# Reshaping a nanobody against a Dabb family protein

The target, a Dabb family protein from Microbacteriaceae: MIVHNIAFKLAETDPRVRAEQTAEFARRIRDLGGKVPGLQSISVGTDVGRIADHYDLVLVSHHDSYEDLEAYQAHPLHVEVIEFGKTIVSARACVDYEVA

The starting nanobody: QVQLVESGGGLVQAGGSLRLSCAASGYTDGIYFMGWFRQAPGKEREGVAAMVTSNDRALYADSVKGRFTISRDKGKNTVYLQMDSLKPEDTATYYCAAGERRRGDWYNIHWGQGTQVTVSS

Backbone model:
């Protein structure tokens, strides 16, 4: 099993707009659940907002294999979410790890 | 740079078929998937189908499953979209896309110029 983790930092500096963008991005990511082959599960957490240098949200997804992660990432619905994310995200950090 | 050339669009009556093709040329070594997107006037671009180049796994939007088939020419960077049982709601500009993965999860998406598909009632 592959666990895919990615944290996002948004470019927007206005806190109200940034919160709106974070919520919309999180909604688009969550909407992938149950619609995409190769995606076993997905969750999204929004930062609690107490530390200024923190990233804004994190997704965690589970895939039965690395091939399933690749199919999820190539899926047309996922590509739509990524193209949206490119319009608002300034930084990312990604870790893929294996579990038994 | 990858260059994508679409062809095969046109006007067809509902229930008809069309076959789109997309040839990729230039530097293609990093292409991870090729696929099709469409955009109707006043709507966001939406994904239609994609194929993972390493294993030919085909992926479809729910709205086209069972009607559209993505395929690839062996040994070439050309993908096809066979569109059967066409409906007026399939009317859109269809764009070929190629995803190039180099680092991280933001892959570069290369877009064709688009080909018009119009399905009349």
């Amino acid at each position: 099993m592959i666990v895919h983790n990615i944290a996002f930092k948004l470019a927007e500096t206005d806190p109200r707009v940034r919160a709106e963008q974070t919520a919309e991005f999180a909604r688009r990511i969550r909407d992938l659940g149950g619609k995409v082959p190769g995606l076993q599960s997905i969750s999204v957490g929004t930062d609690v907002g107490r530390i200024a240098d923190h990233y804004d949200l994190v997704l965690v997804s589970h895939h039965d294999s690395y091939e399933d992660l690749e199919a999820y990432q190539a899926h047309p619905l996922h590509v739509e979410v990524i193209e949206f994310g490119k319009t608002i995200v300034s930084a990312r950090a990604c870790v893929d790890y294996e579990v038994a | 740079q990858v260059q994508l050339v679409e062809s095969g669009g046109g006007l067809v009556q509902a229930g008809g078929s069309l076959r789109l093709s997309c040839a990729a040329s230039g530097y293609t070594d990093g292409i991870y998937f090729m696929g099709w997107f469409r955009q109707a006037p006043g709507k966001e671009r939406e994904g239609v189908a994609a194929m993972v180049t390493s294993n030919d796994r085909a992926l479809y939007a729910d709205s086209v499953k069972g009607r559209f088939t993505i395929s690839r020419d062996k040994g070439k960077n050309t993908v096809y979209l066979q569109m059967d049982s066409l409906k007026p709601e399939d009317t859109a500009t269809y764009y070929c896309a190629a995803g190039e993965r180099r680092r991280g999860d933001w892959y570069n998406i290369h877009w064709g110029q688009g080909t018009q598909v119009t399905v009349s009632s």

The site is largely helical, running from target Glu67 to Lys86, with Phe8 and Arg92 on nearby strands. It mixes nonpolar residues, such as Ala74, Val79 and Ile82, with charged ones, such as Asp68, Glu70 and Glu83. All three nanobody binding loops (CDRs) and part of the framework touch it.

All structures and binding effects here are computed, not measured. Numbering is sequential along each chain, with no antibody scheme applied. Each candidate mutates the parent sequence, the best nanobody so far, and is compared with it.

## Candidate 1

Ser54Asp + Arg57Asp + Tyr107Leu has a roughly neutral predicted effect, so the parent sequence stays. In CDR2, Asp57 gives up a salt bridge to target Asp68, and Asp54 sits near the like charge of target Glu70. In CDR3, Leu107 adds packing on target Ile82, while Arg101 pairs with Glu70. These gains may offset the losses.

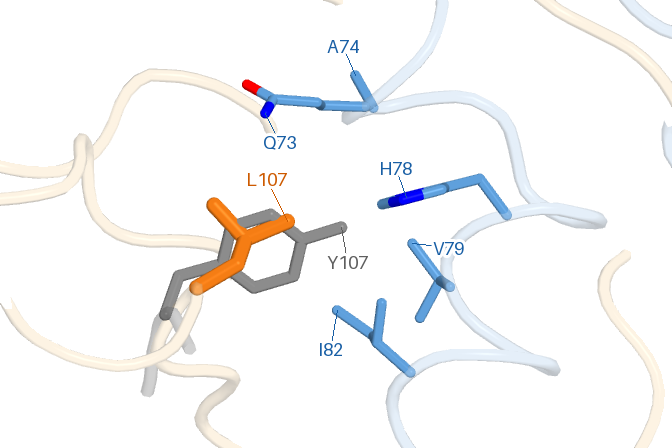
Tyr107Leu near target Gln73 and Ile82, with the old side chain gray, the new one orange and target residues blue. Only one of the repeated predictions is pictured each time, with dashes for its possible hydrogen bonds; the text counts only contacts that most of the models share.

## Candidate 2

For Tyr32Pro + Arg57Lys + Asp105Ser, the predicted effect is negative. Proline in CDR1 loses the ring's contact with target Glu70. Lys57 still touches target Ala71 but, despite its charge, makes no salt bridge to Asp68. Ser105 rests against target Cys94, apparently too little to compensate.

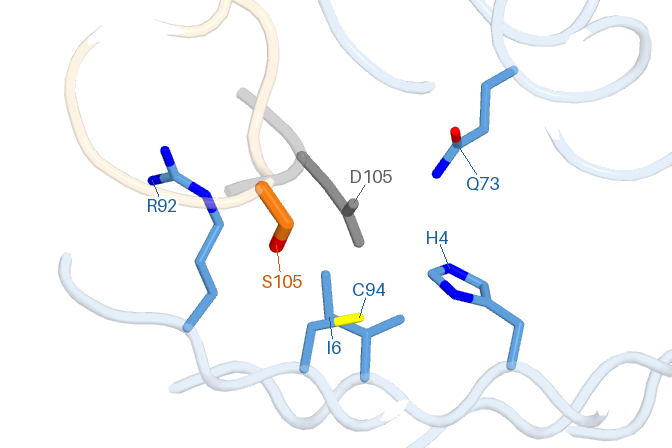
Asp105Ser near target Arg92 and Cys94.

## Candidate 3

Phe33Tyr + Leu59Phe is predicted to have a negative effect. Tyr33 in CDR1 keeps its contacts with target Ala74 and Val79, while Phe59 in CDR2 trades Ala74 for target Pro37. The larger ring may fit less well, though the contacts offer no clear explanation.

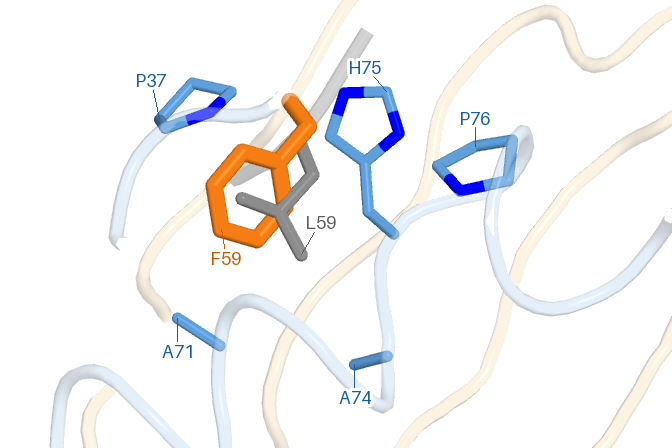
Leu59Phe near target Pro37, Ala74 and His75.

## Candidate 4

With Val52Phe + Arg101Ser + Trp106Asp, the predicted effect is strongly negative, and the nanobody can no longer be placed reliably. Arg101 had hydrogen-bonded to target Gln73, and Trp106 had nestled among target Phe8, Ile82, Val89 and their neighbors. A small charged side chain probably suits that nonpolar patch poorly, although the bulkier Phe52 could also contribute.

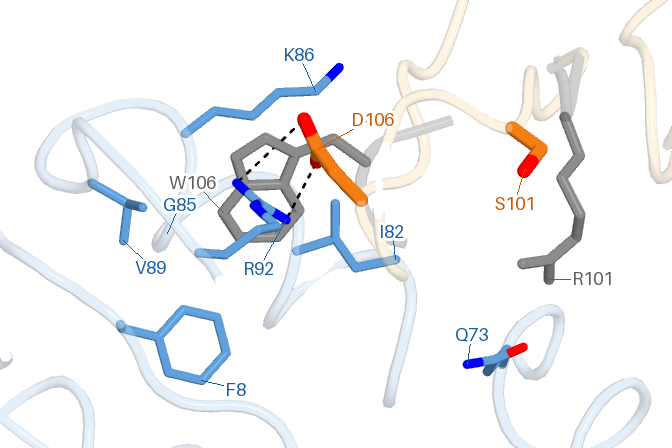
Trp106Asp and Arg101Ser near target Phe8, Gln73 and Ile82.

## Candidate 5

Ile31Leu + Phe33Leu + Ile109Val yields a negative predicted effect. Position 31 has no lasting target contact either way. Leu33 no longer reaches target Val79, and Val109 in CDR3 only grazes target Glu83, where isoleucine packed. The smaller side chains may leave the interface underfilled.

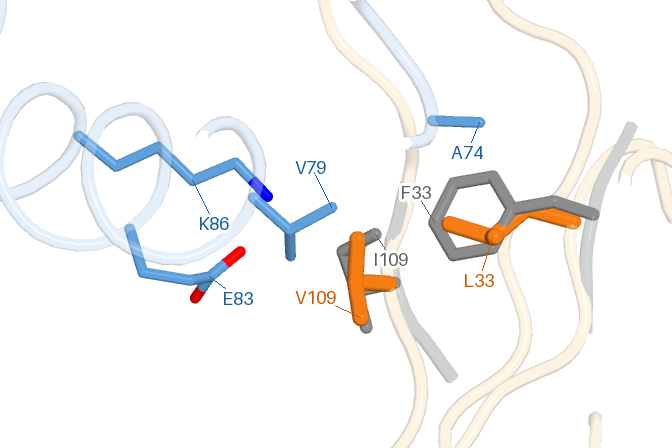
Phe33Leu and Ile109Val near target Val79 and Glu83.

## Candidate 6

The predicted effect of Val52Ile + Asn108Asp + Ile109Val is positive, and this becomes the parent sequence. An extra carbon lets Ile52 in CDR2 pack against target Ala71 and Ala74, which valine only brushed. Asp108 lightly touches the oppositely charged target Lys86. This time Val109 keeps the Glu83 contact, so its earlier loss seems to depend on context.

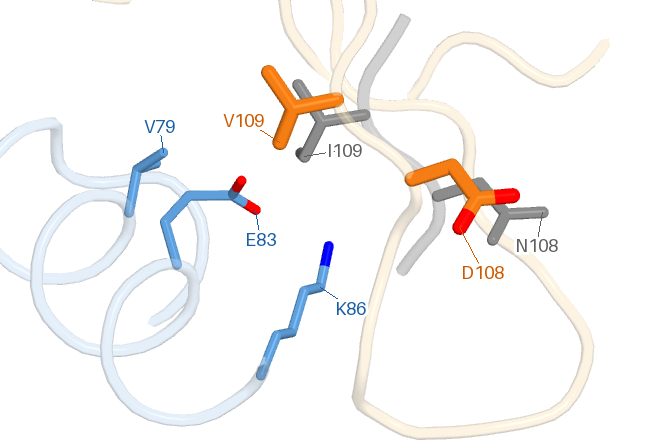
Ile109Val and Asn108Asp near target Glu83 and Lys86.

## Candidate 7

Tyr32His + Asn55Leu + Arg101Phe has a strongly negative predicted effect. His32 loses tyrosine's hydrogen bond to the target Glu70 backbone and its packing on Ala74, while Leu55 finds target Glu67. Neither residue at 101 holds a steady contact, but removing a positive charge near an acidic surface may be costly. Nanobody Tyr107 also loses hydrogen bonds to target Gln73 and His78.

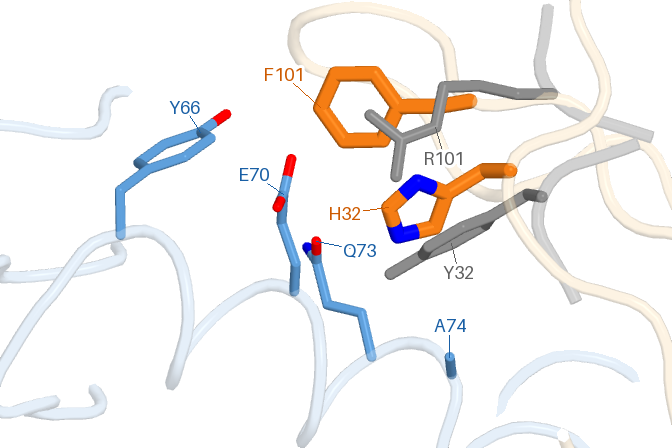
Tyr32His and Arg101Phe near target Glu70 and Gln73.

## Candidate 8

For Ile52Leu + Asn55His + Val109Asn, the computed effect is negative. Leu52 shifts from target Ala74 toward Glu70, His55 meets target Glu67, and Asn109 hydrogen-bonds to target Glu83. Elsewhere, framework Glu44 and Tyr60 lose their links to target Arg28 and His75, suggesting that the new contacts come with a poorer overall fit.

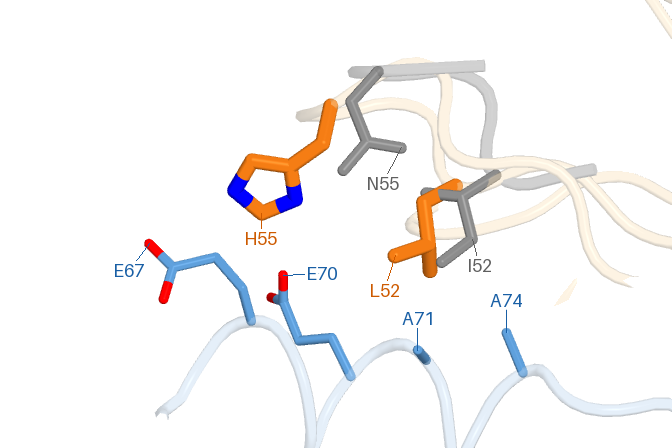
Ile52Leu and Asn55His near target Glu67, Glu70 and Ala74.

## Candidate 9

Tyr32Phe + Arg101Leu + Tyr107Leu comes out negative in the prediction. Lacking a hydroxyl, Phe32 packs against target Glu70 without hydrogen-bonding to it. Leu107 keeps only a backbone bond to target Lys86, shedding tyrosine's contacts with Gln73, His78, Val79 and Ile82. Leu101 makes no steady contact and again removes a positive charge. The individual costs cannot be separated.

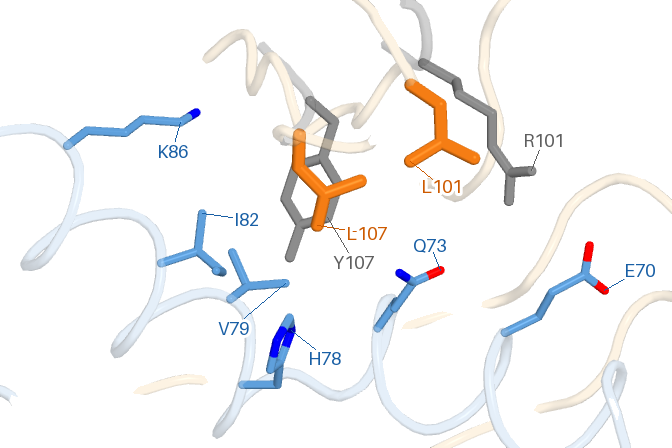
Tyr107Leu and Arg101Leu near target Gln73, His78 and Ile82.

## Candidate 10

Phe33Trp + Tyr107Asp gives a positive predicted effect and is carried forward. Trp33 covers target Ala74 and Val79 with a larger ring. Asp107 retains only the backbone bond to target Lys86, so tyrosine's side-chain contacts appear dispensable here. Nanobody Asp105 gains a backbone bond to target Arg92, and framework Arg45 meets target Glu80. Either mutation could drive the gain.

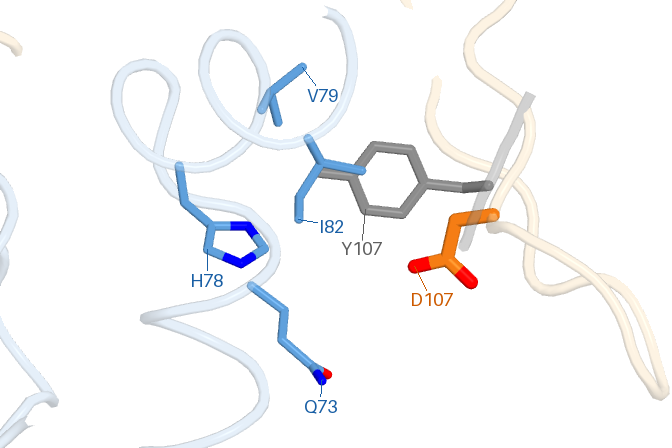
Tyr107Asp near target Gln73, His78, Val79 and Ile82.

## Candidate 11

The predicted effect of Leu59Ile + Trp106Arg is strongly negative. Arg106 holds none of tryptophan's contacts with target Phe8, Ile82, Lys86, Val89 and Arg92, plausibly because its charge suits neither the nonpolar residues nor the basic ones. Ile59 also loses target Ala71.

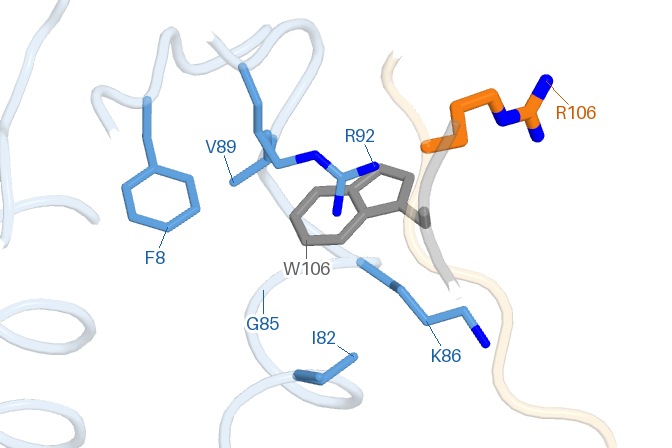
Trp106Arg near target Phe8, Ile82, Val89 and Arg92.

## Candidate 12

With Tyr32Leu + Leu59Ile, the prediction shows a large negative effect. Leu32 loses the ring's contacts with target Glu70 and Ala74. Ile59 keeps leucine's partners, but nanobody Ala50 and Ile52 lose target Pro76 and Ala74, as in the previous candidate. Isoleucine's branch near the backbone may disturb neighboring packing.

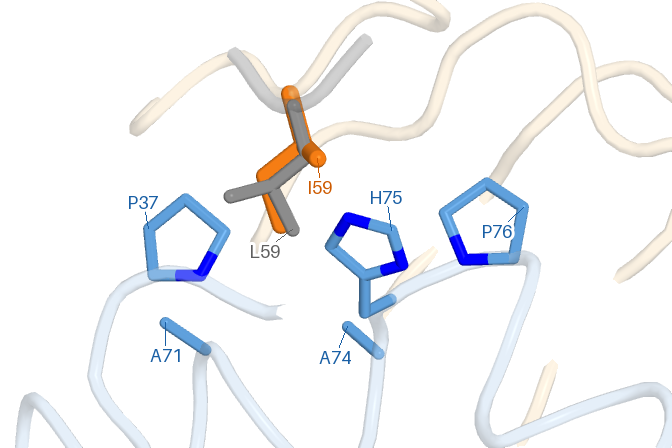
Leu59Ile near target Ala71, Ala74 and Pro76.

## Candidate 13

Tyr32Met + Asp108Thr + Val109Ala has a markedly negative predicted effect. Flexible Met32 only skims target Glu70 and misses Ala74. Thr108 removes a negative charge near target Lys86, and Ala109 scarcely reaches Glu83. Thinner packing in both CDR1 and CDR3 is a likely cause.

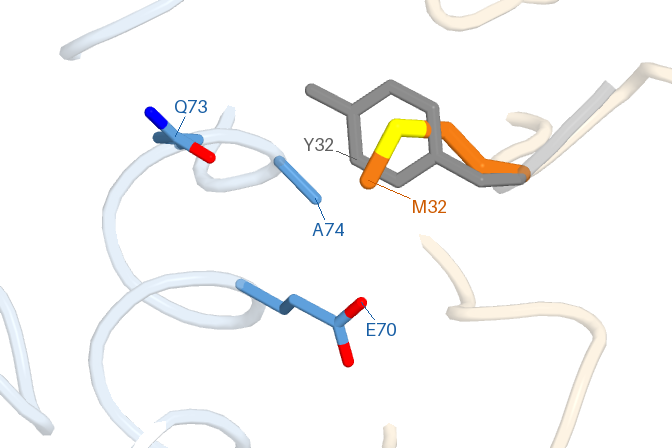
Tyr32Met near target Glu70 and Ala74.

## Candidate 14

For Tyr32His + Asp108Asn, the predicted effect is about neutral, and the parent sequence is retained. His32 has no stable target contact, while Asn108 brushes target Lys86 as aspartate did. The contacts do not explain this tolerance, but neither the packing at 32 nor the charge at 108 seems indispensable.

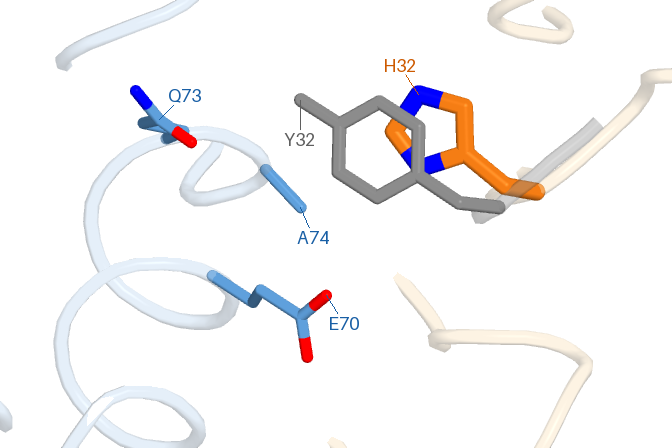
Tyr32His near target Glu70, Gln73 and Ala74.

## Candidate 15

Tyr32Phe + Thr53Val + Asn55Thr produces a positive predicted effect and becomes the parent sequence. Phe32 keeps target Glu70 and Ala74 and adds Gln73. Positions 53 and 55 make no steady target contact before or after, though they might influence CDR2's shape. Tyr32Phe also appeared in unfavorable candidate 9, so its accompanying mutations or background evidently matter.

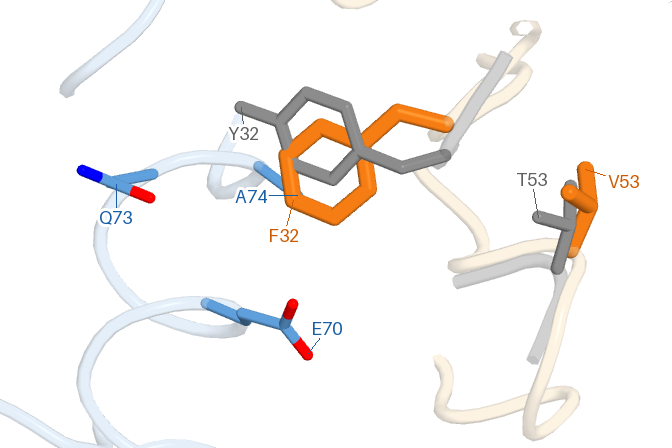
Tyr32Phe and Thr53Val, with target Glu70, Gln73 and Ala74.

## Candidate 16

Leu59Ile + Arg101Ser + Asp105Tyr is predicted to have a strongly negative effect. Ser101 loses arginine's salt bridge to target Glu70 and hydrogen bond to Gln73. Tyr105 swaps the backbone bond with target Arg92 for packing on His4 and Gln73. Ile59 keeps its partners, yet nanobody Ile52 again loses target Ala74, consistent with a disturbed fit.

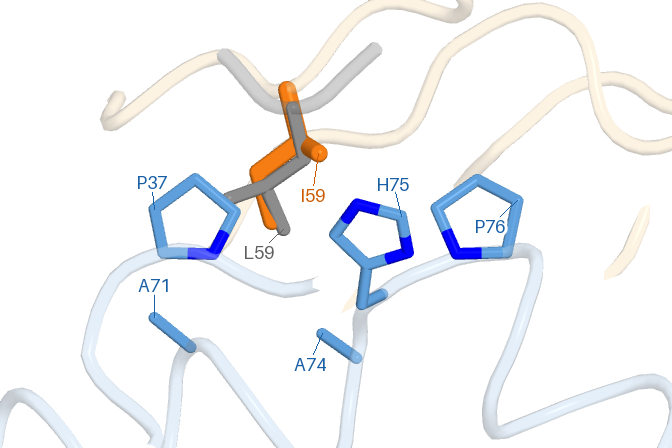
Leu59Ile near target Ala71, Ala74 and His75.

## Candidate 17

With Trp33Leu + Arg101Leu + Trp106Leu, the predicted effect is sharply negative. Leu33 loses target Val79, and Leu101 cannot make arginine's polar bonds. Leu106 leaves the patch around target Phe8 and packs only on Val79. Nonpolar character alone seems a poor substitute for tryptophan's broad ring.

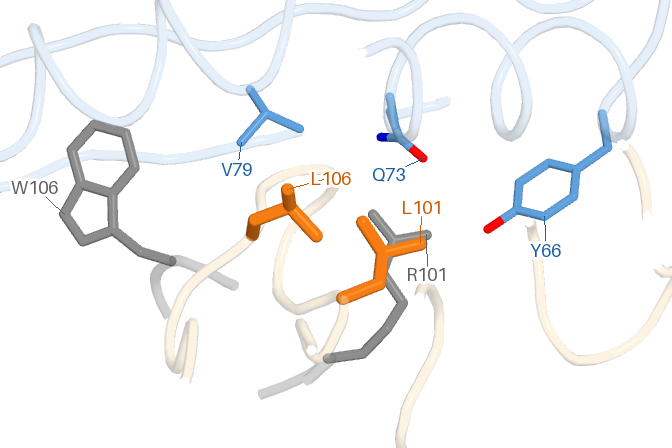
Trp106Leu and Arg101Leu near target Gln73 and Val79, with the old binder laid onto the new pose.

## The final design

Candidate 15 is the best overall, with a confidently modelled interface and far better predicted binding than the start. It carries Tyr32Phe + Phe33Trp + Val52Ile + Thr53Val + Asn55Thr + Tyr107Asp + Asn108Asp + Ile109Val.

Its sequence: QVQLVESGGGLVQAGGSLRLSCAASGYTDGIFWMGWFRQAPGKEREGVAAMIVSTDRALYADSVKGRFTISRDKGKNTVYLQMDSLKPEDTATYYCAAGERRRGDWDDVHWGQGTQVTVSS

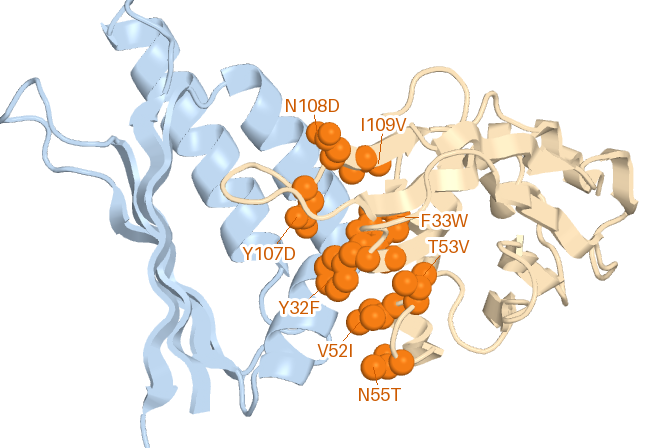
The final complex, with the target pale blue, the nanobody pale orange and side chains that differ from the start as orange spheres.

## What this target wants

Because mutations came in groups, these preferences are inferences. The predictions favor large aromatic side chains at two nanobody positions: Trp106 against target Phe8, Ile82 and Val89, and Trp33 over target Ala74 and Val79. Nearby, they favor Phe32, Ile52 and Leu59 packed around target Ala74, with Val109 against target Glu83.

Among polar contacts, they favor Arg101 beside target Glu70 and Gln73. Nanobody Arg57 and Glu44 form salt bridges to target Asp68 and Arg28, though the former can be lost with little net change. Position 107 bonds to target Lys86 through its backbone and needs no ring.

The predictions argue against replacing Trp106 or Arg101, shrinking position 33 to leucine, changing Leu59 to isoleucine or phenylalanine, and putting proline, leucine or methionine at 32.